Target, large ribosomal subunit protein eL24: MPRSHQCSFCGEEVPPGTGIMYVKSDGSTLWFCSSKCRKNALKLRRDARKLKWTKYYQKEERAKI

Starting antibody Fv, with heavy (HC) and light (LC) chains each numbered sequentially: VH: EVQLVQSGAEVKKPGASVKVSCKASGYTFTNSWMHWVRQAPGQGLEWIGGINPGSGTTKYRRKFQGRVTMTADTSTSTVYMELSSLRSEDTAVYYCTRPDDRYPAGGLAYWGQGTLVTVSS VL: DVQVTQSPSSLSASVGDRVTITCRSSQSQLFLGYLDFLSWYLHKPGKAPQLLIYGASTRASGVPDRFSGSGSGTDFTLTISSLQPEDFATYYCLQNKDLPLTFGQGTKVEIK

Co-folded model of the target and the binder:
Amino acid sequence: MPRSHQCSFCGEEVPPGTGIMYVKSDGSTLWFCSSKCRKNALKLRRDARKLKWTKYYQKEERAKI
Amino acid sequence: EVQLVQSGAEVKKPGASVKVSCKASGYTFTNSWMHWVRQAPGQGLEWIGGINPGSGTTKYRRKFQGRVTMTADTSTSTVYMELSSLRSEDTAVYYCTRPDDRYPAGGLAYWGQGTLVTVSS
Amino acid sequence: DVQVTQSPSSLSASVGDRVTITCRSSQSQLFLGYLDFLSWYLHKPGKAPQLLIYGASTRASGVPDRFSGSGSGTDFTLTISSLQPEDFATYYCLQNKDLPLTFGQGTKVEIK
């Protein structure tokens, strides 16, 4: 069975045969459900925990460490 | 403009306590933890602890646990650090500092001017 | 707790030299595979520390281009491409992923 992946930015499931794979220089991989998530992670370097639309959103700890 | 303004220098005897204040302005006080960092003469930077000013949650470096208390007053946007049972080794410049909440993985971008605490007999 | 070790502890250099300082953490500072919680600071006696680099490689506002950060996970490098007179200071890395926050022991950059 093809494996699904978890989006490295928003945490949503990336169905088999979809999404964007990004191979880092050390050979490890990131998966993104969309170019929006890839841009947020790699270009903008946003912290997913601060964005309400991601599965990593931390509503109980709003203060930045 | 973000500003962190600390209380003035203190001279204390061994065994006493000191309470240093840090008044914050120019940002939403509860958006960031406030941290305390010290530098003793000839030593590096040492994190003492931090406080979430909205919840009052604290975390202290283990070596200070039991001697340090951090509090926050949201009505004055002021954080306090109290260090008790002072020793000569506690002579240092004490800084309050907070991360830049605009940037991911942001470092400690904002620092108070420092408060010299001298512990001598 | 995360241990953070800098190398070297001190160095002597001349204006115009390329300076490289390394920082190694006992645990990975990488979050979600793309975000490193490692920052670099400059500290001069009598002044508050100054943030130079955050997220391993991003220059803070107002920091000159000669400062650059690289590395990810456990191994990080601060490079000063051409040392200036105002760059003689002590440099620190900080892991800021988890509490307790942990500074490296510092690297003193002195004039030769």

All structures and binding effects here are computed rather than measured, and may be mistaken.

## Mutant 1: HC 101 and LC 33

With tyrosine in place of HC Asp101 and histidine in place of LC Gly33, computed binding falls below that of the parent, here the starting design. In the parent, the aspartate only grazes target Lys64, while the glycine backbone hydrogen-bonds to target Lys24. The mutant has no reliable pose, so neither mutation can be singled out. Both are dropped.

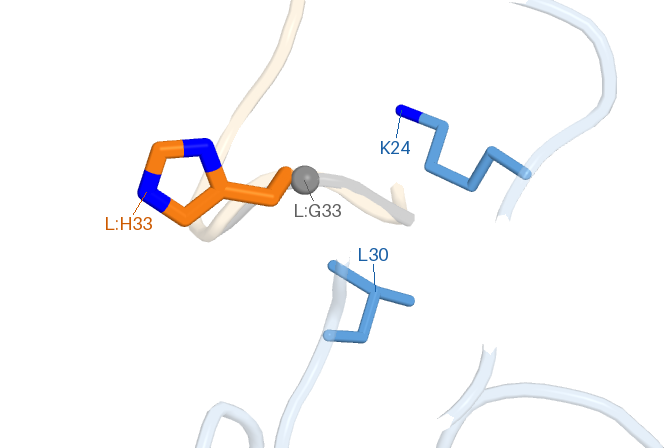
Histidine in place of LC Gly33 near target Lys24 and Leu30, with the old residue gray, the new one orange and the target blue. In every panel, a dashed line is a polar contact in that particular model; the text goes by what most predictions agree on, which may be fewer bonds.

## Mutant 2: LC 34 and LC 101

The predicted change for tryptophan in place of LC Tyr34 and tyrosine in place of LC Leu101 is a large increase in binding. In CDR-L1, the old tyrosine lies against target Phe9 and Ala41 and hydrogen-bonds to the backbone of target Arg46 and Ala48. The broader tryptophan keeps that packing, extends it to target Leu30 and Arg45, and bonds to the backbone of target Ser8 instead.

In CDR-L3, the leucine hardly reaches target Ile65, whereas the new tyrosine rests on target Ala63 and Ile65 and bonds to the Ala63 backbone. The pose shifts, and HC His35 also engages the target's C-terminal tail. Fuller packing may explain the gain, but neither mutation is isolated. This mutant becomes the parent.

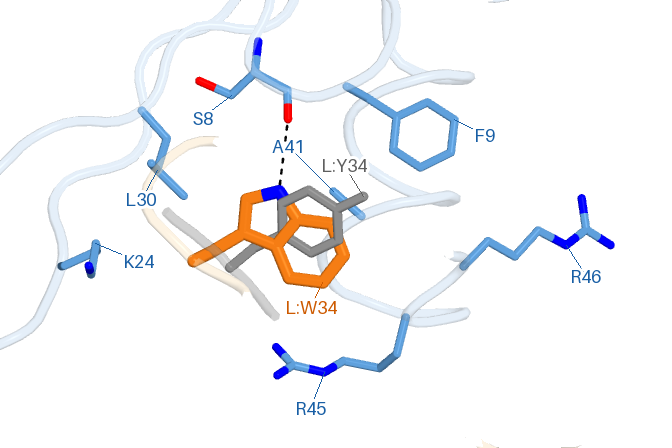
Tryptophan in place of LC Tyr34, among target Ser8, Phe9, Leu30, Ala41 and Arg45.

## Mutant 3: HC 103

With arginine in place of HC Tyr103, modelled binding is much weaker. Neither residue holds a steady contact from this CDR-H3 position. Elsewhere, HC His35 and LC Tyr101 lose their hydrogen bonds to the target's tail, and HC Trp33 comes off target Lys64, which suggests an indirect cost. The parent stays.

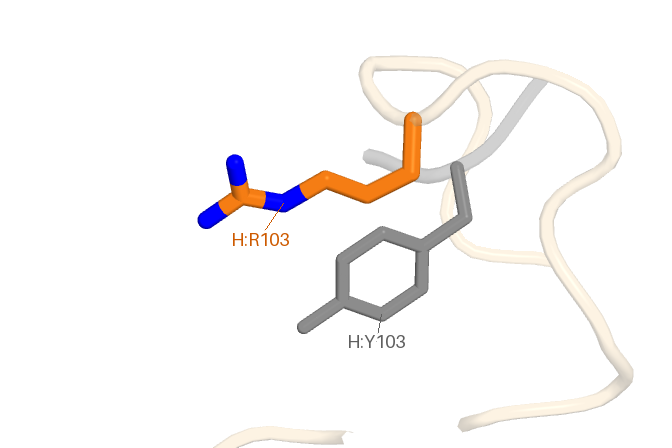
Arginine in place of HC Tyr103, with no target residue close enough to draw.

## Mutant 4: HC 107

The binder with threonine in place of HC Gly107 is predicted to outbind the parent. The glycine brushes target Ile65, and the threonine has no lasting target contact. However, the backbones of HC Asp101 and HC Tyr103 now hydrogen-bond to target Lys50. HC Trp33 trades packing on target Ala63 for Glu61, and HC His35 releases the tail. A branched residue is less flexible than glycine and may settle CDR-H3 into a more useful shape. The mutation is carried forward.

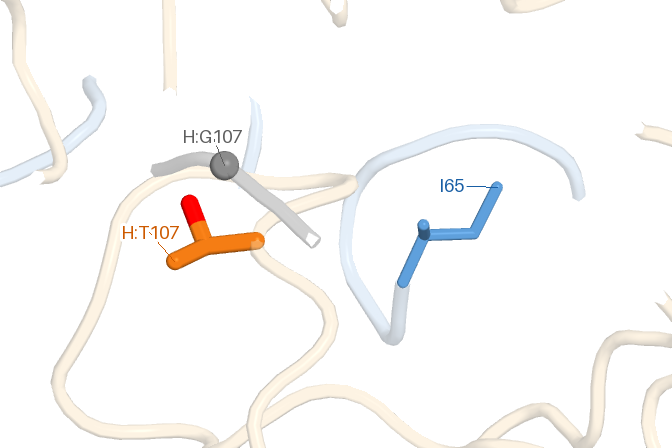
Threonine in place of HC Gly107, near target Ile65.

## Mutant 5: HC 103 and LC 101

The model estimates that phenylalanine in place of HC Tyr103, with glutamate in place of LC Tyr101, leaves binding about the same. HC 103 bonds to target Lys50 through its backbone, which needs no ring hydroxyl. LC Tyr101 by now only skims target Ile65, so a glutamate without steady contacts may give up little. LC Leu35 gains packing against target Asp47. Neither mutation is kept.

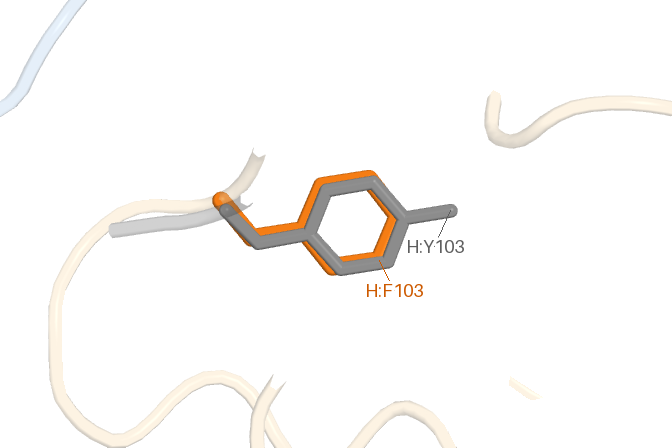
Phenylalanine in place of HC Tyr103, with no target residue within drawing range.

## Mutant 6: LC 34

The expected effect of lysine in place of LC Trp34 is strongly unfavorable. The tryptophan fills a largely nonpolar patch formed by target Phe9, Leu30 and Ala41, with Arg45 alongside. The mutant cannot be placed with confidence, so its contacts are unknown. A flexible, positive side chain is plausibly a poor substitute for a ring there, especially beside an arginine. The parent is retained.

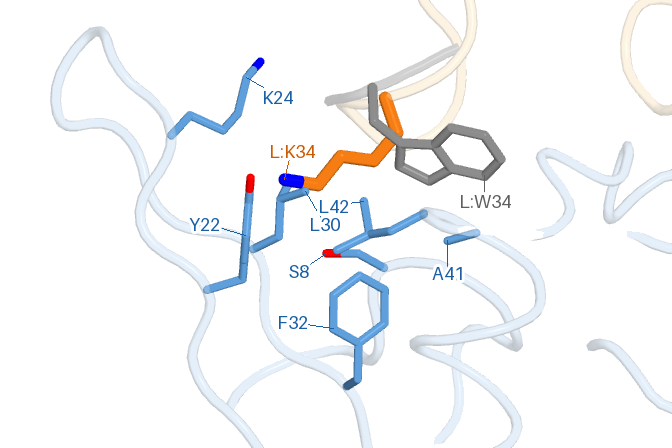
Lysine in place of LC Trp34, laid onto the parent's pose near target Ser8, Lys24, Leu30 and Ala41.

## Mutant 7: LC 34

Computed against the parent, aspartate in place of LC Trp34 is strongly negative for binding. The aspartate forms a salt bridge with target Arg45, keeps the backbone bond to it and still touches target Ala41. It loses target Ser8, Phe9 and Leu30, and HC Trp33 comes off target Glu61. A charge pair apparently cannot repay the lost nonpolar contact, and the mutation is dropped.

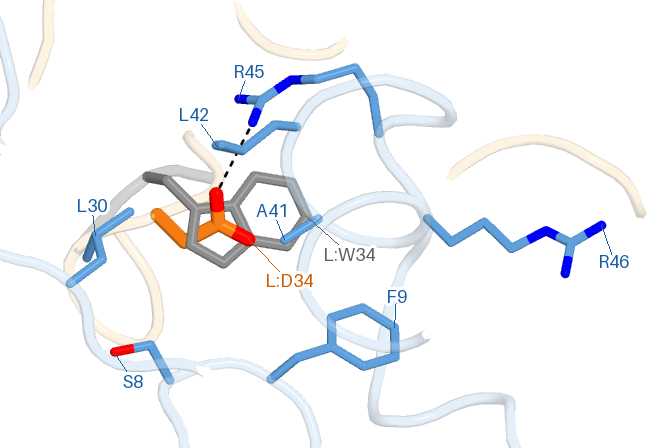
Aspartate in place of LC Trp34, with target Phe9, Leu30, Ala41 and Arg45.

## Mutant 8: LC 33

For phenylalanine in place of LC Gly33, the prediction is a large decrease in binding. The backbone hydrogen bond to target Lys24 survives, so the contacts do not explain the result. CDR-L1 may need glycine's small size or backbone freedom here, which would also fit the histidine in mutant 1. Glycine stays.

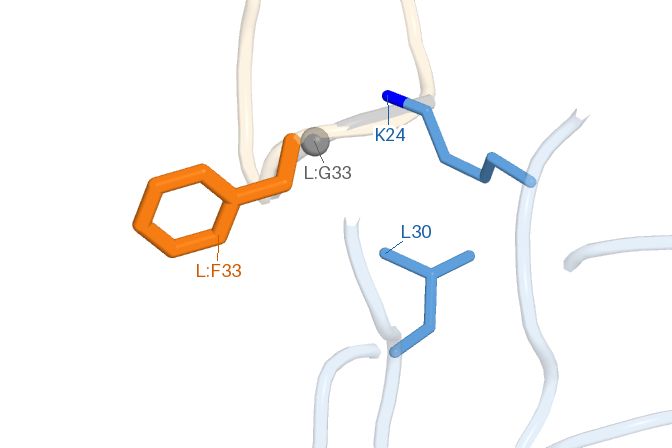
Phenylalanine in place of LC Gly33, beside target Lys24 and Leu30.

## Mutant 9: LC 98

With proline in place of LC Asp98, predicted binding is essentially unchanged. This CDR-L3 aspartate makes only glancing contact with target Arg49, and proline makes none that persists. LC Lys97 loses its backbone bond to that arginine while HC His35 gains packing on target Ile65, perhaps an even trade. The parent stays.

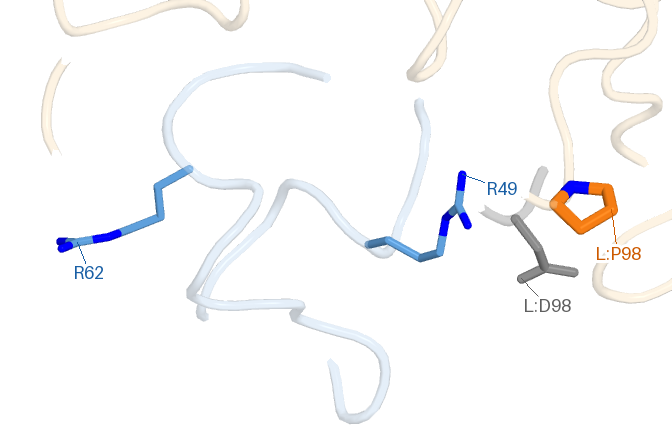
Proline in place of LC Asp98, near target Arg49 and Arg62.

## Mutant 10: LC 32

The binder with tyrosine in place of LC Leu32 is expected to fall far short of the parent. The leucine nestles against target Ser8, Phe9 and Tyr56, while the mutant yields no dependable pose. A longer, rigid ring with a polar tip may not fit the space that leucine occupies. Leucine is kept.

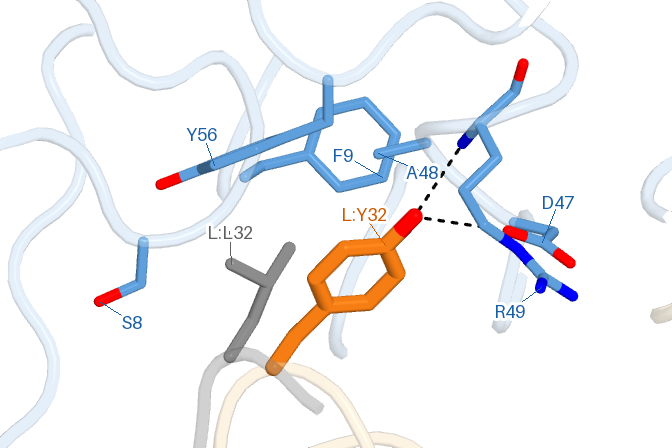
Tyrosine in place of LC Leu32, among target Ser8, Phe9, Arg49 and Tyr56.

## Mutant 11: HC 31 and HC 55

By the model's estimate, aspartate in place of HC Asn31 and proline in place of HC Ser55 make little difference to binding. The asparagine in CDR-H1 scarcely meets target Lys64, and the aspartate holds no contact. In CDR-H2, neither serine nor proline engages the target steadily. Both positions seem peripheral, and the mutations are not carried forward.

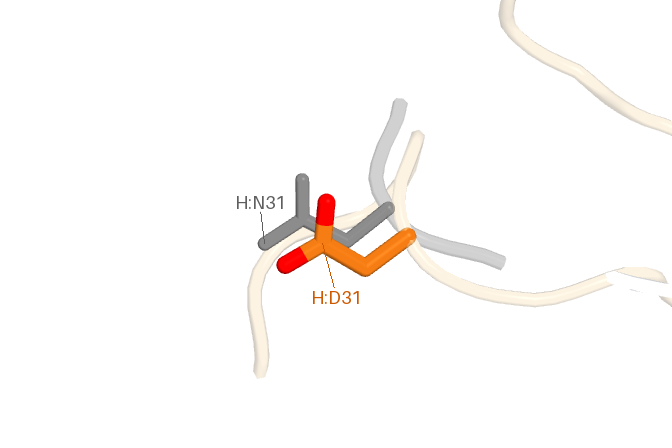
Aspartate in place of HC Asn31, with no target residue near enough to show.

## Mutant 12: HC 104

Asparagine in place of HC Pro104 has an unfavorable predicted effect on binding. The proline sits against target Asp47, whereas asparagine only brushes that residue and target Arg45. The proline ring probably supplies both a compact packing surface and stiffness in CDR-H3, and a flexible amide would replace neither. The parent is unchanged.

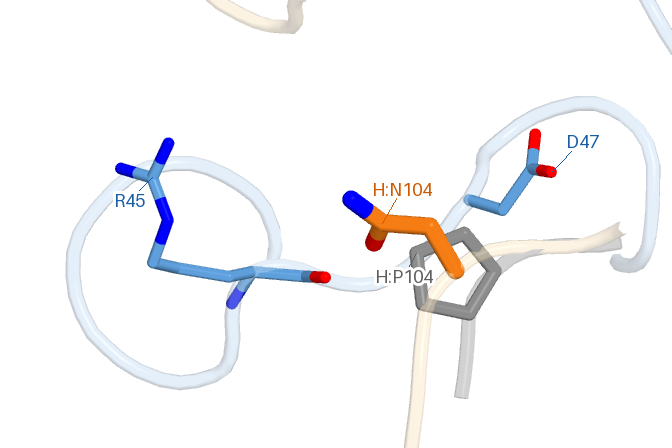
Asparagine in place of HC Pro104, next to target Arg45 and Asp47.

## Mutant 13: HC 99 and LC 34

Glycine in place of HC Pro99, together with methionine in place of LC Trp34, computes as negative for binding. The glycine gives up proline's packing on target Ile65. Methionine touches target Ser8, Phe9 and Leu30 and keeps the backbone bond to target Arg45, but lacks tryptophan's bond to Ser8 and its packing on Ala41 and Arg45.

Nearby, LC Leu32 loses target Ser8 and Phe9, although LC Leu35 and LC Gly55 gain contacts. Methionine may cover the patch less well than a ring, but either mutation could carry the cost. Both are dropped.

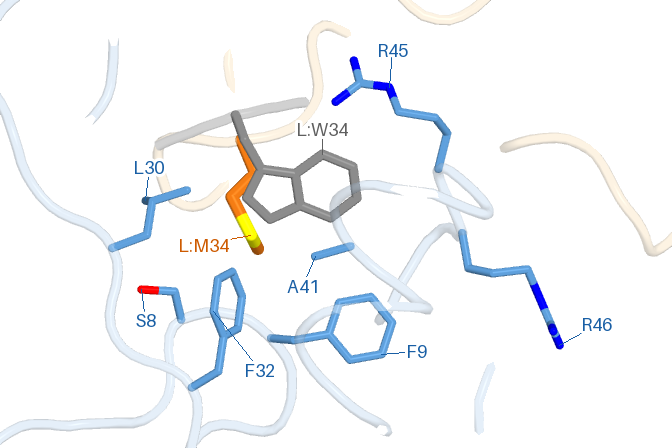
Methionine in place of LC Trp34, among target Ser8, Phe9, Leu30 and Arg45.

## Mutant 14: HC 33 and HC 103

The modelled change for glutamine in place of HC Trp33 and glutamate in place of HC Tyr103 is a decrease in binding. The CDR-H1 tryptophan bonds to the backbone of target Glu60 and lies against target Glu61 and Ile65. Glutamine keeps only the Ile65 contact.

In CDR-H3, HC 103 and HC Asp101 lose their backbone bonds to target Lys50, and HC Ala105 loses its bond to target Asp47, though HC Pro104 gains packing on target Arg45. The missing tryptophan ring, a disturbed loop or both could be responsible. The parent stays.

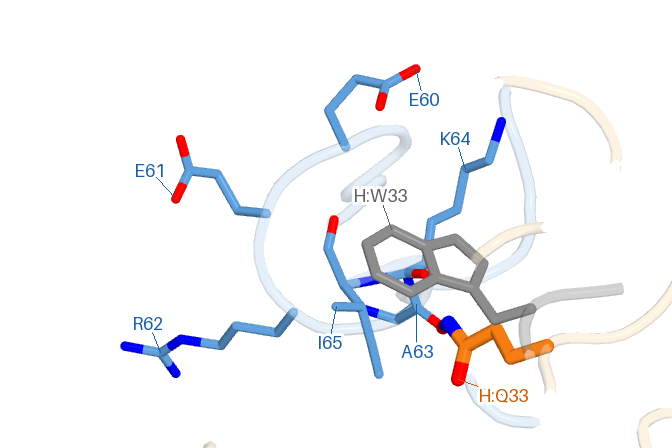
Glutamine in place of HC Trp33, alongside target Glu60 through Ile65.

## Mutant 15: LC 98

With glutamine in place of LC Asp98, expected binding is about the same. The aspartate's faint contact with target Arg49 disappears, as does the packing of HC Trp33 on target Glu61. Together with the proline in mutant 9, this suggests that the parent does not depend on a negative charge here. The mutation is not kept.

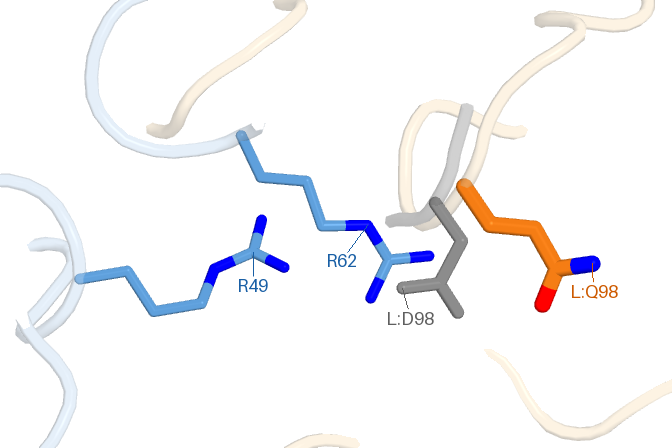
Glutamine in place of LC Asp98, near target Arg49 and Arg62.

## Mutant 16: HC 103 and LC 34

The binder with arginine in place of HC Tyr103 and tyrosine in place of LC Trp34 is predicted to bind more tightly than the parent. Arginine preserves the backbone bond to target Lys50. Tyrosine, the starting residue at LC 34, gives up target Ser8 and Leu30 but still rests on target Phe9 and Ala41, and it restores the hydrogen bonds to the backbone of target Arg46 and Ala48. LC Leu35 gains packing on target Asp47 and LC Gly55 a backbone bond to target Arg45, while LC Leu32 loses target Phe9.

The same arginine is very costly in mutant 3, which has HC Gly107 and LC Trp34, so its effect may depend on the surrounding sequence. Neither mutation can take the credit alone. The pair is carried forward.

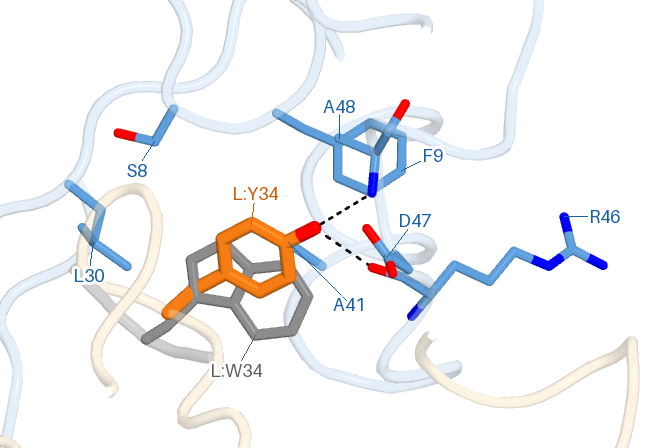
Tyrosine in place of LC Trp34, with target Phe9, Ala41, Arg46 and Ala48.

## Mutant 17: HC 52 and LC 101

The model estimates that histidine in place of HC Asn52, with alanine in place of LC Tyr101, diminishes binding. Neither old residue has a steady contact in the parent, whereas the CDR-H2 histidine meets target Glu60 and Glu61 and the alanine meets target Ile65. However, HC Asp101 loses its bond to target Lys50 and sits near the like charge of target Glu60. HC Ala105 also loses target Asp47, and LC Leu32 loses target Ser8. These indirect costs may outweigh the new packing, and both mutations are dropped.

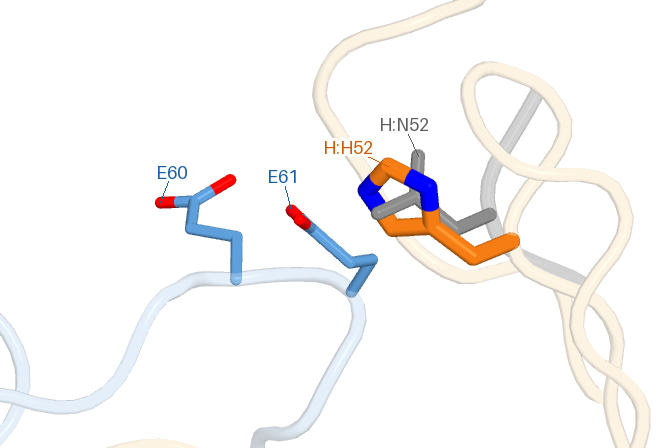
Histidine in place of HC Asn52, beside target Glu60 and Glu61.

## Final design

The best design overall is mutant 16: VH: EVQLVQSGAEVKKPGASVKVSCKASGYTFTNSWMHWVRQAPGQGLEWIGGINPGSGTTKYRRKFQGRVTMTADTSTSTVYMELSSLRSEDTAVYYCTRPDDRRPAGTLAYWGQGTLVTVSS VL: DVQVTQSPSSLSASVGDRVTITCRSSQSQLFLGYLDFLSWYLHKPGKAPQLLIYGASTRASGVPDRFSGSGSGTDFTLTISSLQPEDFATYYCLQNKDLPYTFGQGTKVEIK

It differs from the start by HC Arg103, HC Thr107 and LC Tyr101. Its predicted binding is far stronger than the starting design's, and its interface is modelled with confidence.

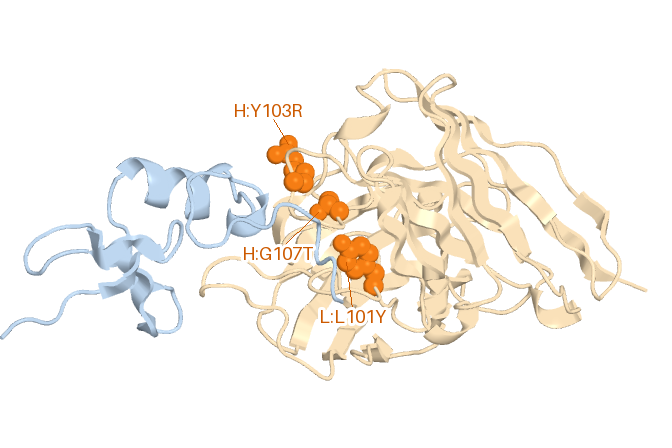
The whole final complex, with the target pale blue, the binder pale orange and the side chains that differ from the start as orange spheres.

## What the predictions favor

CDR-L1 carries much of the modelled interface. The predictions favor an aromatic residue at LC 34 against target Phe9 and Ala41, with tyrosine also bonding to the target backbone. They favor leucine at LC 32 against target Ser8 and Tyr56, and glycine at LC 33 beside target Lys24. LC Phe31, Leu35 and Phe37 add packing around target Asp47 and Arg49, though no mutant tests them.

CDR-H3 contributes mainly backbone hydrogen bonds to target Lys50 and Asp47. Threonine at HC 107 and proline at HC 104 are favored, probably for loop shape. Arginine at HC 103 is supported only alongside HC Thr107 and LC Tyr34. Keeping HC Trp33 against target Glu61 looks preferable, as does keeping HC Pro99 and LC Tyr101, but that evidence comes from paired mutations, and glutamate is tolerated at LC 101 in one pair. HC 31, HC 55 and LC 98 appear permissive, although LC Asp98 forms a salt bridge with target Arg62 in the final design.

The predictions argue against a charge of either sign at LC 34, bulky rings at LC 32 or LC 33, and mutations that add local contacts while pulling the CDR-H3 backbone away from the target.